# Nanobody mutations against an Up-regulated in Daf-2 domain-containing protein

A lysine on a β-strand, sharing its site with phenylalanine and tryptophan side chains, marks the surface where this nanobody (VHH) is modelled to bind. The target is a bacterial Up-regulated in Daf-2 domain-containing protein, possibly just one domain of it. All structures and outcomes here come from computation, and no affinity has been measured.

Target sequence: MTDHTGHVKVENKWGTPIASIFLRHRRGNEESKEESTTFINIPNNEKTENMDFTYTTGAASPFDYWWIKFVTSAGVTFTCKDNFYCSVDSDDNGYVTIKLNGDDEQMYVNFSHSSGCKCSLKKE

Starting nanobody: EVQLVESGGGQVETGGSLRLSCQASGSVSIIDVMAWFRQRPGKEREFVATIKMSNGRTTYGSSVKGRFTISRDNAKSTVYLQMNSLKPEDTAVYYCYAFVEDPDSWGQGTQVTVSS

Folding the sequences together gives this model.
Amino acid sequence: MTDHTGHVKVENKWGTPIASIFLRHRRGNEESKEESTTFINIPNNEKTENMDFTYTTGAASPFDYWWIKFVTSAGVTFTCKDNFYCSVDSDDNGYVTIKLNGDDEQMYVNFSHSSGCKCSLKKE
Amino acid sequence: EVQLVESGGGQVETGGSLRLSCQASGSVSIIDVMAWFRQRPGKEREFVATIKMSNGRTTYGSSVKGRFTISRDNAKSTVYLQMNSLKPEDTAVYYCYAFVEDPDSWGQGTQVTVSS
Repeated sequence: MTDHTGHVKVENKWGTPIASIFLRHRRGNEESKEESTTFINIPNNEKTENMDFTYTTGAASPFDYWWIKFVTSAGVTFTCKDNFYCSVDSDDNGYVTIKLNGDDEQMYVNFSHSSGCKCSLKKE
Repeated sequence: EVQLVESGGGQVETGGSLRLSCQASGSVSIIDVMAWFRQRPGKEREFVATIKMSNGRTTYGSSVKGRFTISRDNAKSTVYLQMNSLKPEDTAVYYCYAFVEDPDSWGQGTQVTVSS
């Protein structure tokens, strides 16, 4: 198993400004292996700065778990499910973009090389 | 769980000033962001200001930037909204909001009325 430093940002494609985004990453869905940050004031069609995180590749490596919660400029809150995973692969460069897509209300996790994942966003 | 109590609303003349307060209680250490939203008559609720509790960084809606200031007193678990150069368009119910991992908390709202 090999540890890497990753960089993740959130892209607001929701259709409205987003007032705050809480982003959390965990290895193996363990609280002791967690990174999180809160971004504020993300205009529609804009991206946040990066959050650094650690990911592990190789045999028996833990999965990368992602959780997001955000409140729009209208005060409406959305989250994804708590046990969603989408793992960064050894041939990725470690830059991850999470797109919040308002047209289908999905969160898309995109990698440089490997296939990404998607997860439904639900109004809280 | 976090509870929020607003105070300081009222009636003021155009060009006047007013200061809103929001005191948080309960599990206040889990709050990532405190914010003010407002709902003007016949309008959708809209963002006014945020403050990030870890570092004090603030952001503002375009209609209030330069006139309103959000600030905090962490010792009192309180945030403030200083509203200067008030206009009739600022008439609204103002809501305090705590952005936490789960669940969010809203205050009851406080009415601000700006007369011409």

Numbering runs sequentially along each chain and follows no antibody scheme. The nanobody's CDR3 lies against the target strands that carry F22 and K69. CDR1 and CDR2 meet target T38 and I40, while framework residues F37, F47 and W106 cover the target's turn from S73 to G75.

Mutations are always in the nanobody. Each variant is made from and compared with the current lead, the best design so far, which at first is the starting nanobody.

## P103→S

P103, in CDR3, only grazes target K69. Replacing it with serine is predicted to be tolerated, with no clear gain, so the lead stays. S103 forms a backbone hydrogen bond with K69, while nanobody E101 loses contact with target W67. These small changes may offset each other.

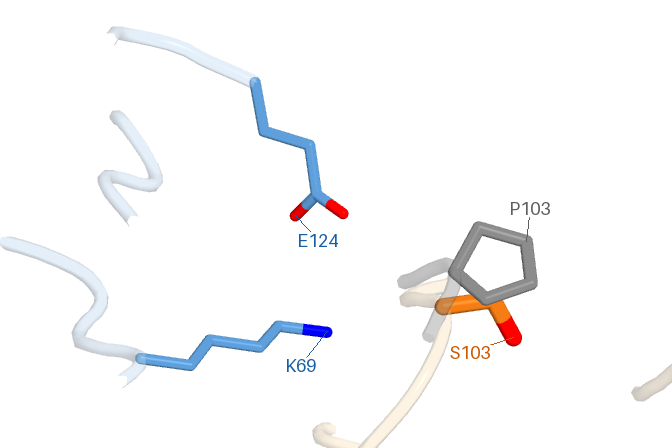
P103→S beside target K69 and E124, with the old side chain gray, the new one orange and target residues blue. Dashes in these pictures mark polar contacts in a single prediction; the text goes by what most predictions agree on, which may be fewer bonds.

## Y97→R and V100→I

In CDR3, Y97 rests against target V71, and V100 makes a backbone hydrogen bond with target K69. The pair of mutations is predicted to be severely damaging and is dropped. No reliable binding pose emerges. A charged arginine plausibly suits the nonpolar V71 less well than an aromatic ring does, but the isoleucine could also contribute.

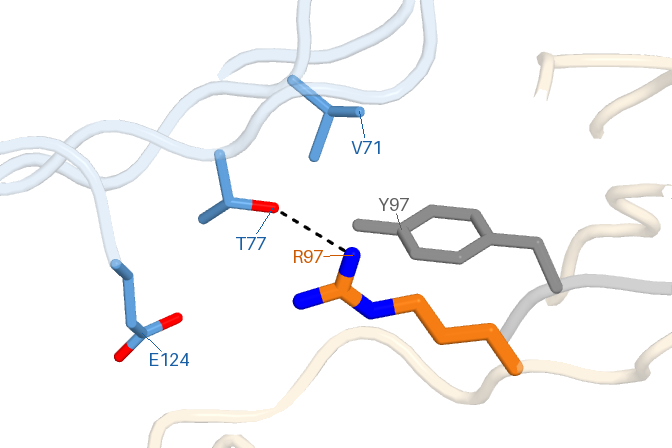
Y97→R with target V71, T77 and E124.

## D102→R and D104→Y

Both CDR3 aspartates lie near the like-charged target E124, and D104 also forms a salt bridge with target K69 and a hydrogen bond with T77. This variant is predicted to destabilize the complex greatly and is set aside. Its placement on the target is uncertain. Tyrosine cannot keep the salt bridge, a loss that may outweigh any relief of repulsion.

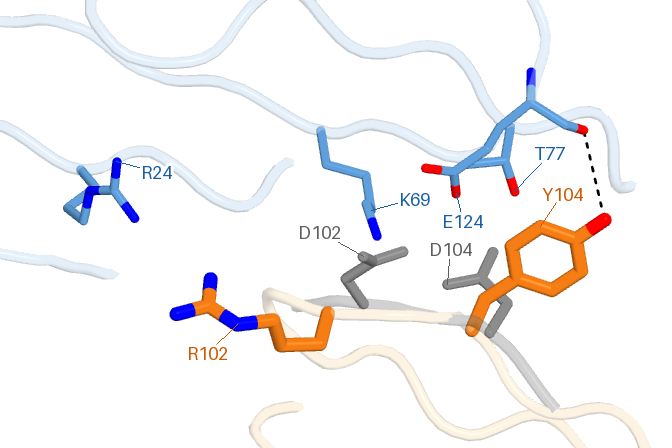
D104→Y and D102→R near target R24, K69, T77 and E124.

## V33→Q

V33, in CDR1, touches target I40. Glutamine here is predicted to weaken binding sharply, so valine remains. The variant has no dependable pose to inspect, but a longer, polar side chain is probably a poor replacement for a compact one next to an isoleucine.

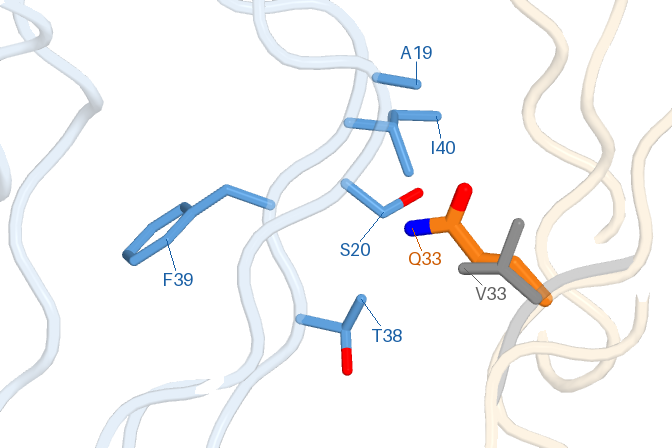
V33→Q laid onto the earlier design's pose, with target S20, T38 and I40.

## F99→I and P103→W

F99 is the most extensively engaged CDR3 residue, contacting target S20, I21, F22, T38, K69, F70 and V71, whereas P103 just brushes K69. Together the mutations are predicted to be highly damaging, and neither is kept.

The nanobody shifts on the target. I99 reaches only S20, T38 and I40, W103 finds no consistent partner, and nanobody D32 loses target T38. Isoleucine likely cannot span the strands as the flat ring does, although the tryptophan may also disturb the loop.

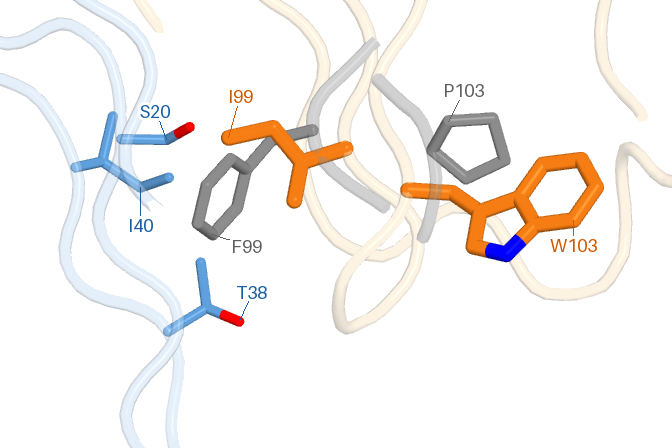
F99→I and P103→W, with the old binder laid onto the new pose, near target S20, T38 and I40.

## V33→F and F99→H

This variant enlarges the CDR1 valine beside target I40 and puts histidine in place of the CDR3 ring between target F22 and V71. A steep loss of binding is predicted, and the lead is unchanged. No pose can be trusted. Crowding at 33 and a smaller, more polar ring at 99 are both plausible causes.

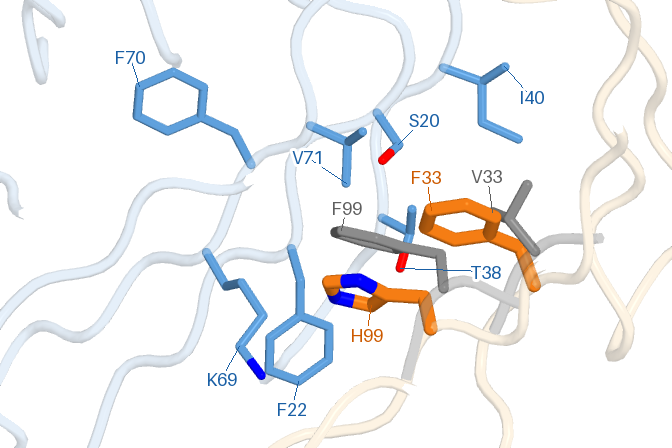
F99→H and V33→F among target S20, F22, T38, I40 and V71.

## K52→R

K52, in CDR2, lies against target T38 and hydrogen bonds to its backbone. Arginine preserves the charge, yet is predicted to weaken binding greatly, so lysine stays. R52 makes the same contacts, which leaves the result unexplained.

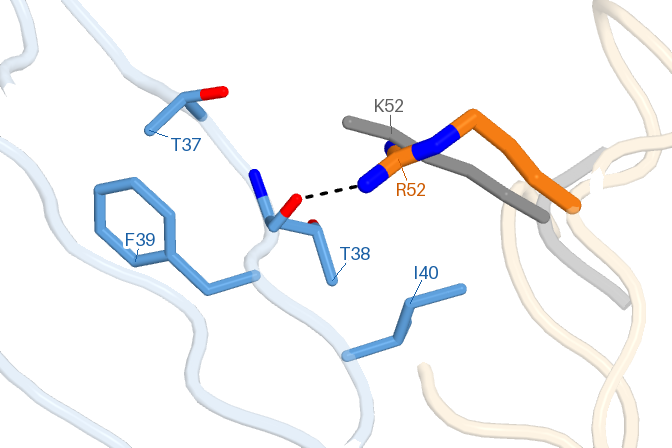
K52→R beside target T37, T38, F39 and I40.

## F99→Y and E101→R

F99 sits among target S20, F22 and V71. Nearby in CDR3, E101 touches target F22 and W67, forms a salt bridge with R24 and makes a backbone hydrogen bond with K69. The combination is predicted to destabilize the complex severely and is discarded. The model cannot place it with confidence. The added hydroxyl may lack room, or the charge reversal may interfere; this variant alone cannot tell which.

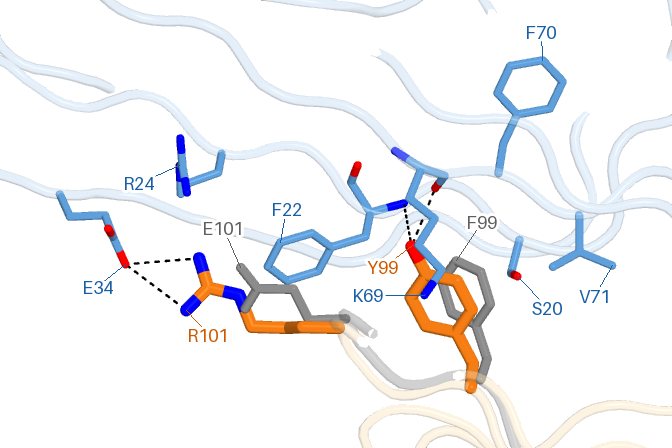
F99→Y and E101→R with target F22, R24, E34, K69 and V71.

## V33→P and D104→G

V33 contacts target I40 from CDR1, and D104 holds target K69 and T77 from CDR3. These mutations are predicted to be very damaging, and the lead stands. The pose is again unresolved. Proline could distort CDR1, while glycine removes the carboxylate and may loosen CDR3.

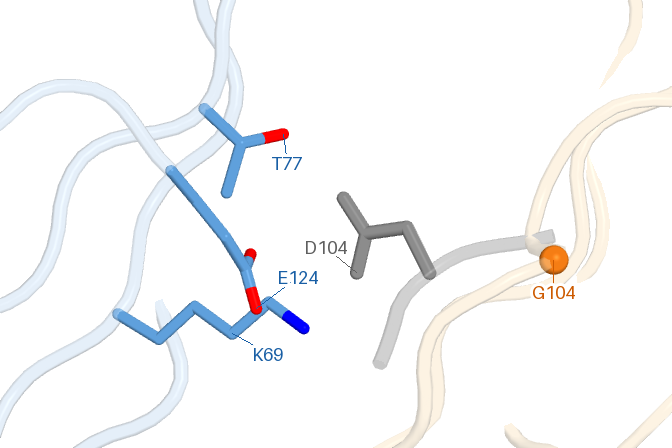
D104→G laid onto the earlier design's pose, with target K69, T77 and E124.

## I30→S and E101→R

I30, in CDR1, has no steady contact with the target. E101 pairs with target R24 and touches F22 and W67. This variant is predicted to strengthen binding and becomes the current lead, carrying both mutations forward.

R101 forms a salt bridge with target E34 and keeps the F22 contact and the backbone bond to K69, though it now lies near the like-charged R24. S30 remains off the interface. The new ion pair is the likelier explanation, but neither mutation is tested alone. The result also points suspicion at F99→Y in the earlier pairing.

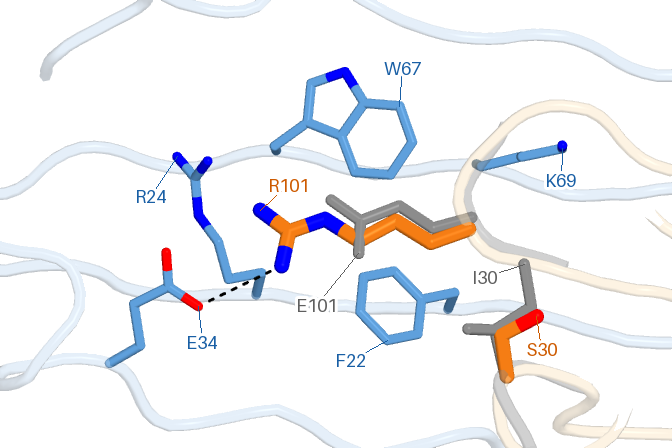
E101→R and I30→S, shown with target F22, R24, E34, W67 and K69.

## V33→L

In the current lead, V33 makes only light contact with target S20, T38 and I40. Leucine is predicted to destabilize the complex substantially and is not adopted.

L33 presses against T38. Nanobody K52 still hydrogen bonds to T38, but loses its packing there and its bond to the backbone. The larger side chain seems to crowd its neighbour. Together with the other mutations at 33, this suggests that shape matters as well as nonpolar character.

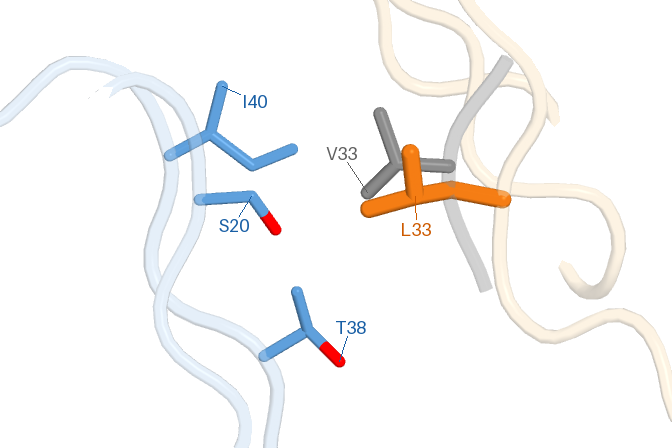
V33→L next to target S20, T38 and I40.

## K52→S and R57→K

Both positions are in CDR2, where K52 grips target T38 and R57 leans on target I40. The variant is predicted to weaken binding, so the lead is retained. K57 keeps the I40 contact, but S52 merely skims I40 and no longer reaches T38. That lost reach is the more visible cost, though R57→K may share responsibility.

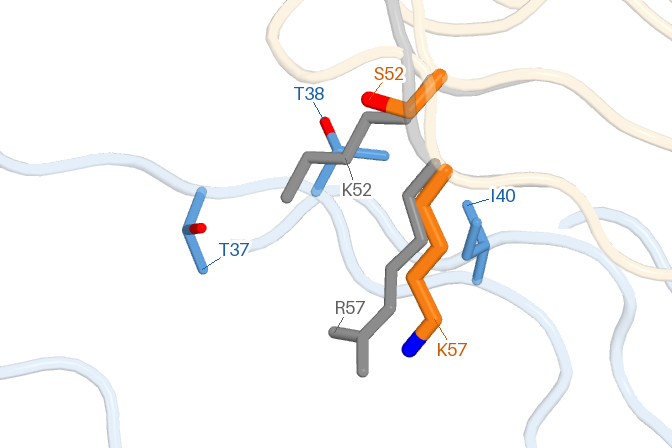
K52→S and R57→K near target T37, T38 and I40.

## D32→A and D104→Y

D32, in CDR1, touches and hydrogen bonds to target T38, while D104 engages target K69 and T77. The prediction is a large drop in binding, and both mutations are left behind. There is no credible pose. Every variant lacking D104 fares this way, which suggests that its carboxylate matters, although each carries another mutation too.

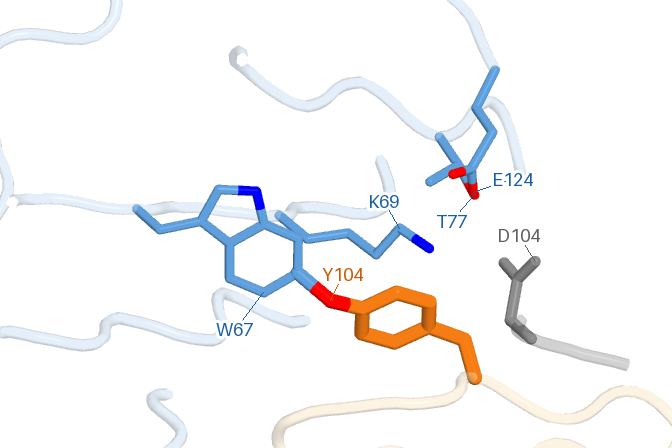
D104→Y with target W67, K69, T77 and E124.

## K52→S and R101→Y

K52 bonds to the target backbone at T38. R101 lies against target F22, pairs with E34 and makes a backbone bond with K69. Changing both is predicted to be strongly damaging, and the lead holds.

S52 again only skims target I40. Y101 touches F22 and W67, hydrogen bonds to R24 and keeps the K69 bond, but has no charge to offer E34. The variant thus appears to give up polar anchors in both loops.

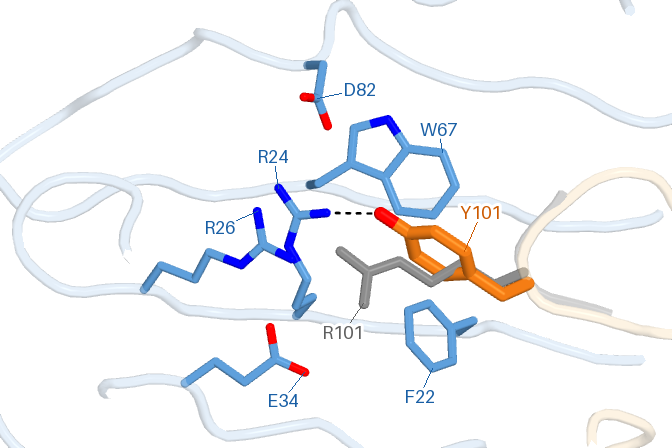
R101→Y among target F22, R24, E34 and W67.

## R101→Y

Here only R101, the partner of target F22, E34 and K69, is replaced. Tyrosine is predicted to weaken binding, so arginine is kept.

Y101 meets F22, W67 and R24, but the E34 salt bridge and K69 backbone bond are gone, and nanobody K52 no longer nestles against target T38. Aromatic contact apparently does not repay the lost ion pair. The decline is smaller than when K52→S is also present, which supports a separate role for the lysine.

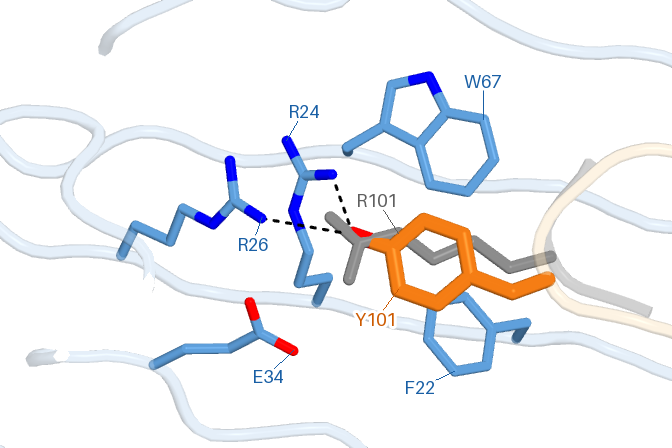
R101→Y with target F22, R24, R26, E34 and W67.

## P103→K

P103 still sits at the edge of target K69. Lysine is predicted to leave binding essentially unchanged and is not carried forward. K103 makes the same faint contact. Elsewhere, nanobody R57 trades target I40 for a salt bridge with E49, and R101 loses its backbone bond to K69. As with serine, the side chain at 103 seems to contribute little.

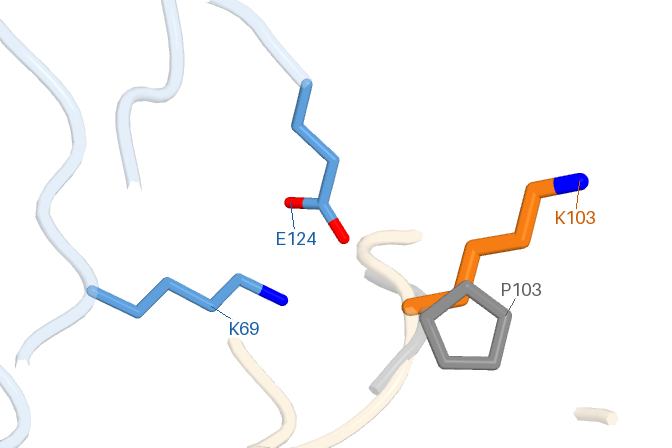
P103→K beside target K69 and E124.

## D102→R

D102 lies close to the like-charged target E124. Arginine is predicted to be tolerated without a clear benefit, so aspartate stays. R102 touches target W67 and forms a salt bridge with D82; why these contacts bring no gain is unclear. Although the lead has changed since, this result makes D104→Y the likelier problem in their earlier combination.

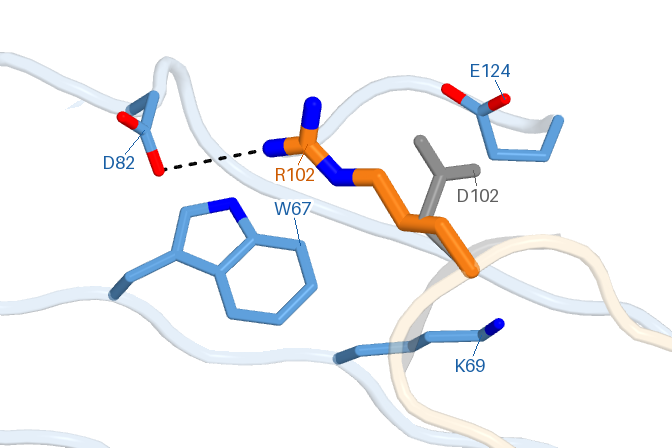
D102→R near target W67, K69, D82 and E124.

## D32→L

D32 rests on target T38 and hydrogen bonds to it. Leucine is predicted to stabilize the complex, and this variant becomes the current lead.

L32 gives up T38 and lies against target F22, while nanobody K52 gains contact with I40. Covering an aromatic ring with a nonpolar side chain is probably worth more than the hydrogen bond, for which water can compete. With no other mutation present, the gain belongs to this one.

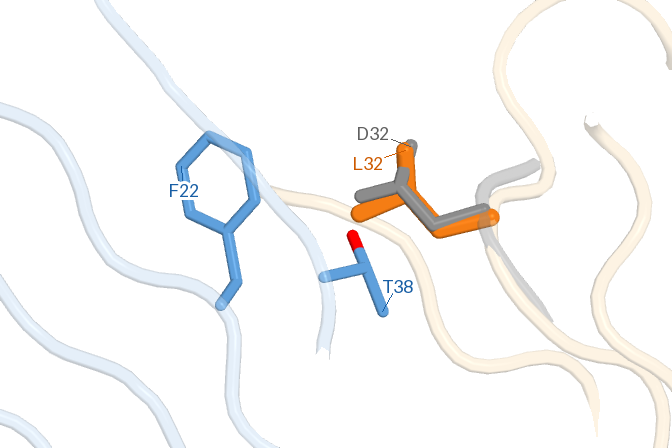
D32→L with target F22 and T38.

## What the target wants from a binder

The best design overall carries I30→S, D32→L and E101→R. It is predicted to bind far more strongly than the starting nanobody, with a confidently modelled interface.

Final nanobody: EVQLVESGGGQVETGGSLRLSCQASGSVSSILVMAWFRQRPGKEREFVATIKMSNGRTTYGSSVKGRFTISRDNAKSTVYLQMNSLKPEDTAVYYCYAFVRDPDSWGQGTQVTVSS

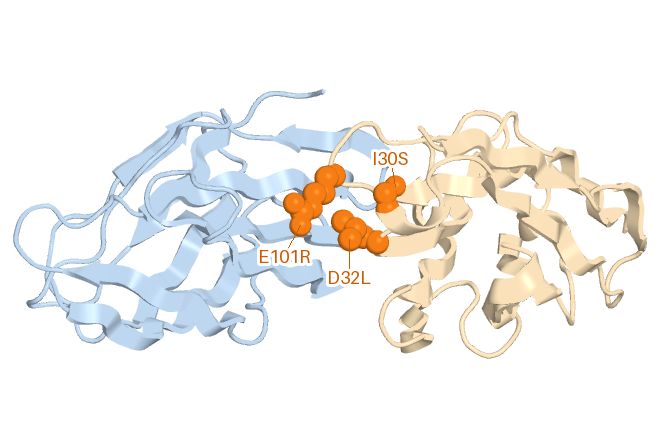
The whole final complex, with the target pale blue, the nanobody pale orange and side chains that differ from the start as orange spheres.

The predictions favor nonpolar cover for the strands around target F22 and V71. Nanobody F99 spans this patch, L32 adds contact with F22, and Y97 sits over V71. Framework F37, F47 and W106 cover the adjoining turn, though they are never varied.

Around that patch, the predictions favor specific polar partners: nanobody K52 for the target's T38 backbone, R101 for E34, and D104 for K69 and T77. Backbone hydrogen bonds from nanobody V100 and R101 also hold target K69. Position 33 does best as a compact valine, whereas 102 accepts arginine and 103 accepts serine or lysine.

The predictions argue against longer side chains at 33, arginine or serine at 52, and tyrosine at 101. They also discourage replacing Y97, F99 or D104, although that evidence comes only from paired mutations.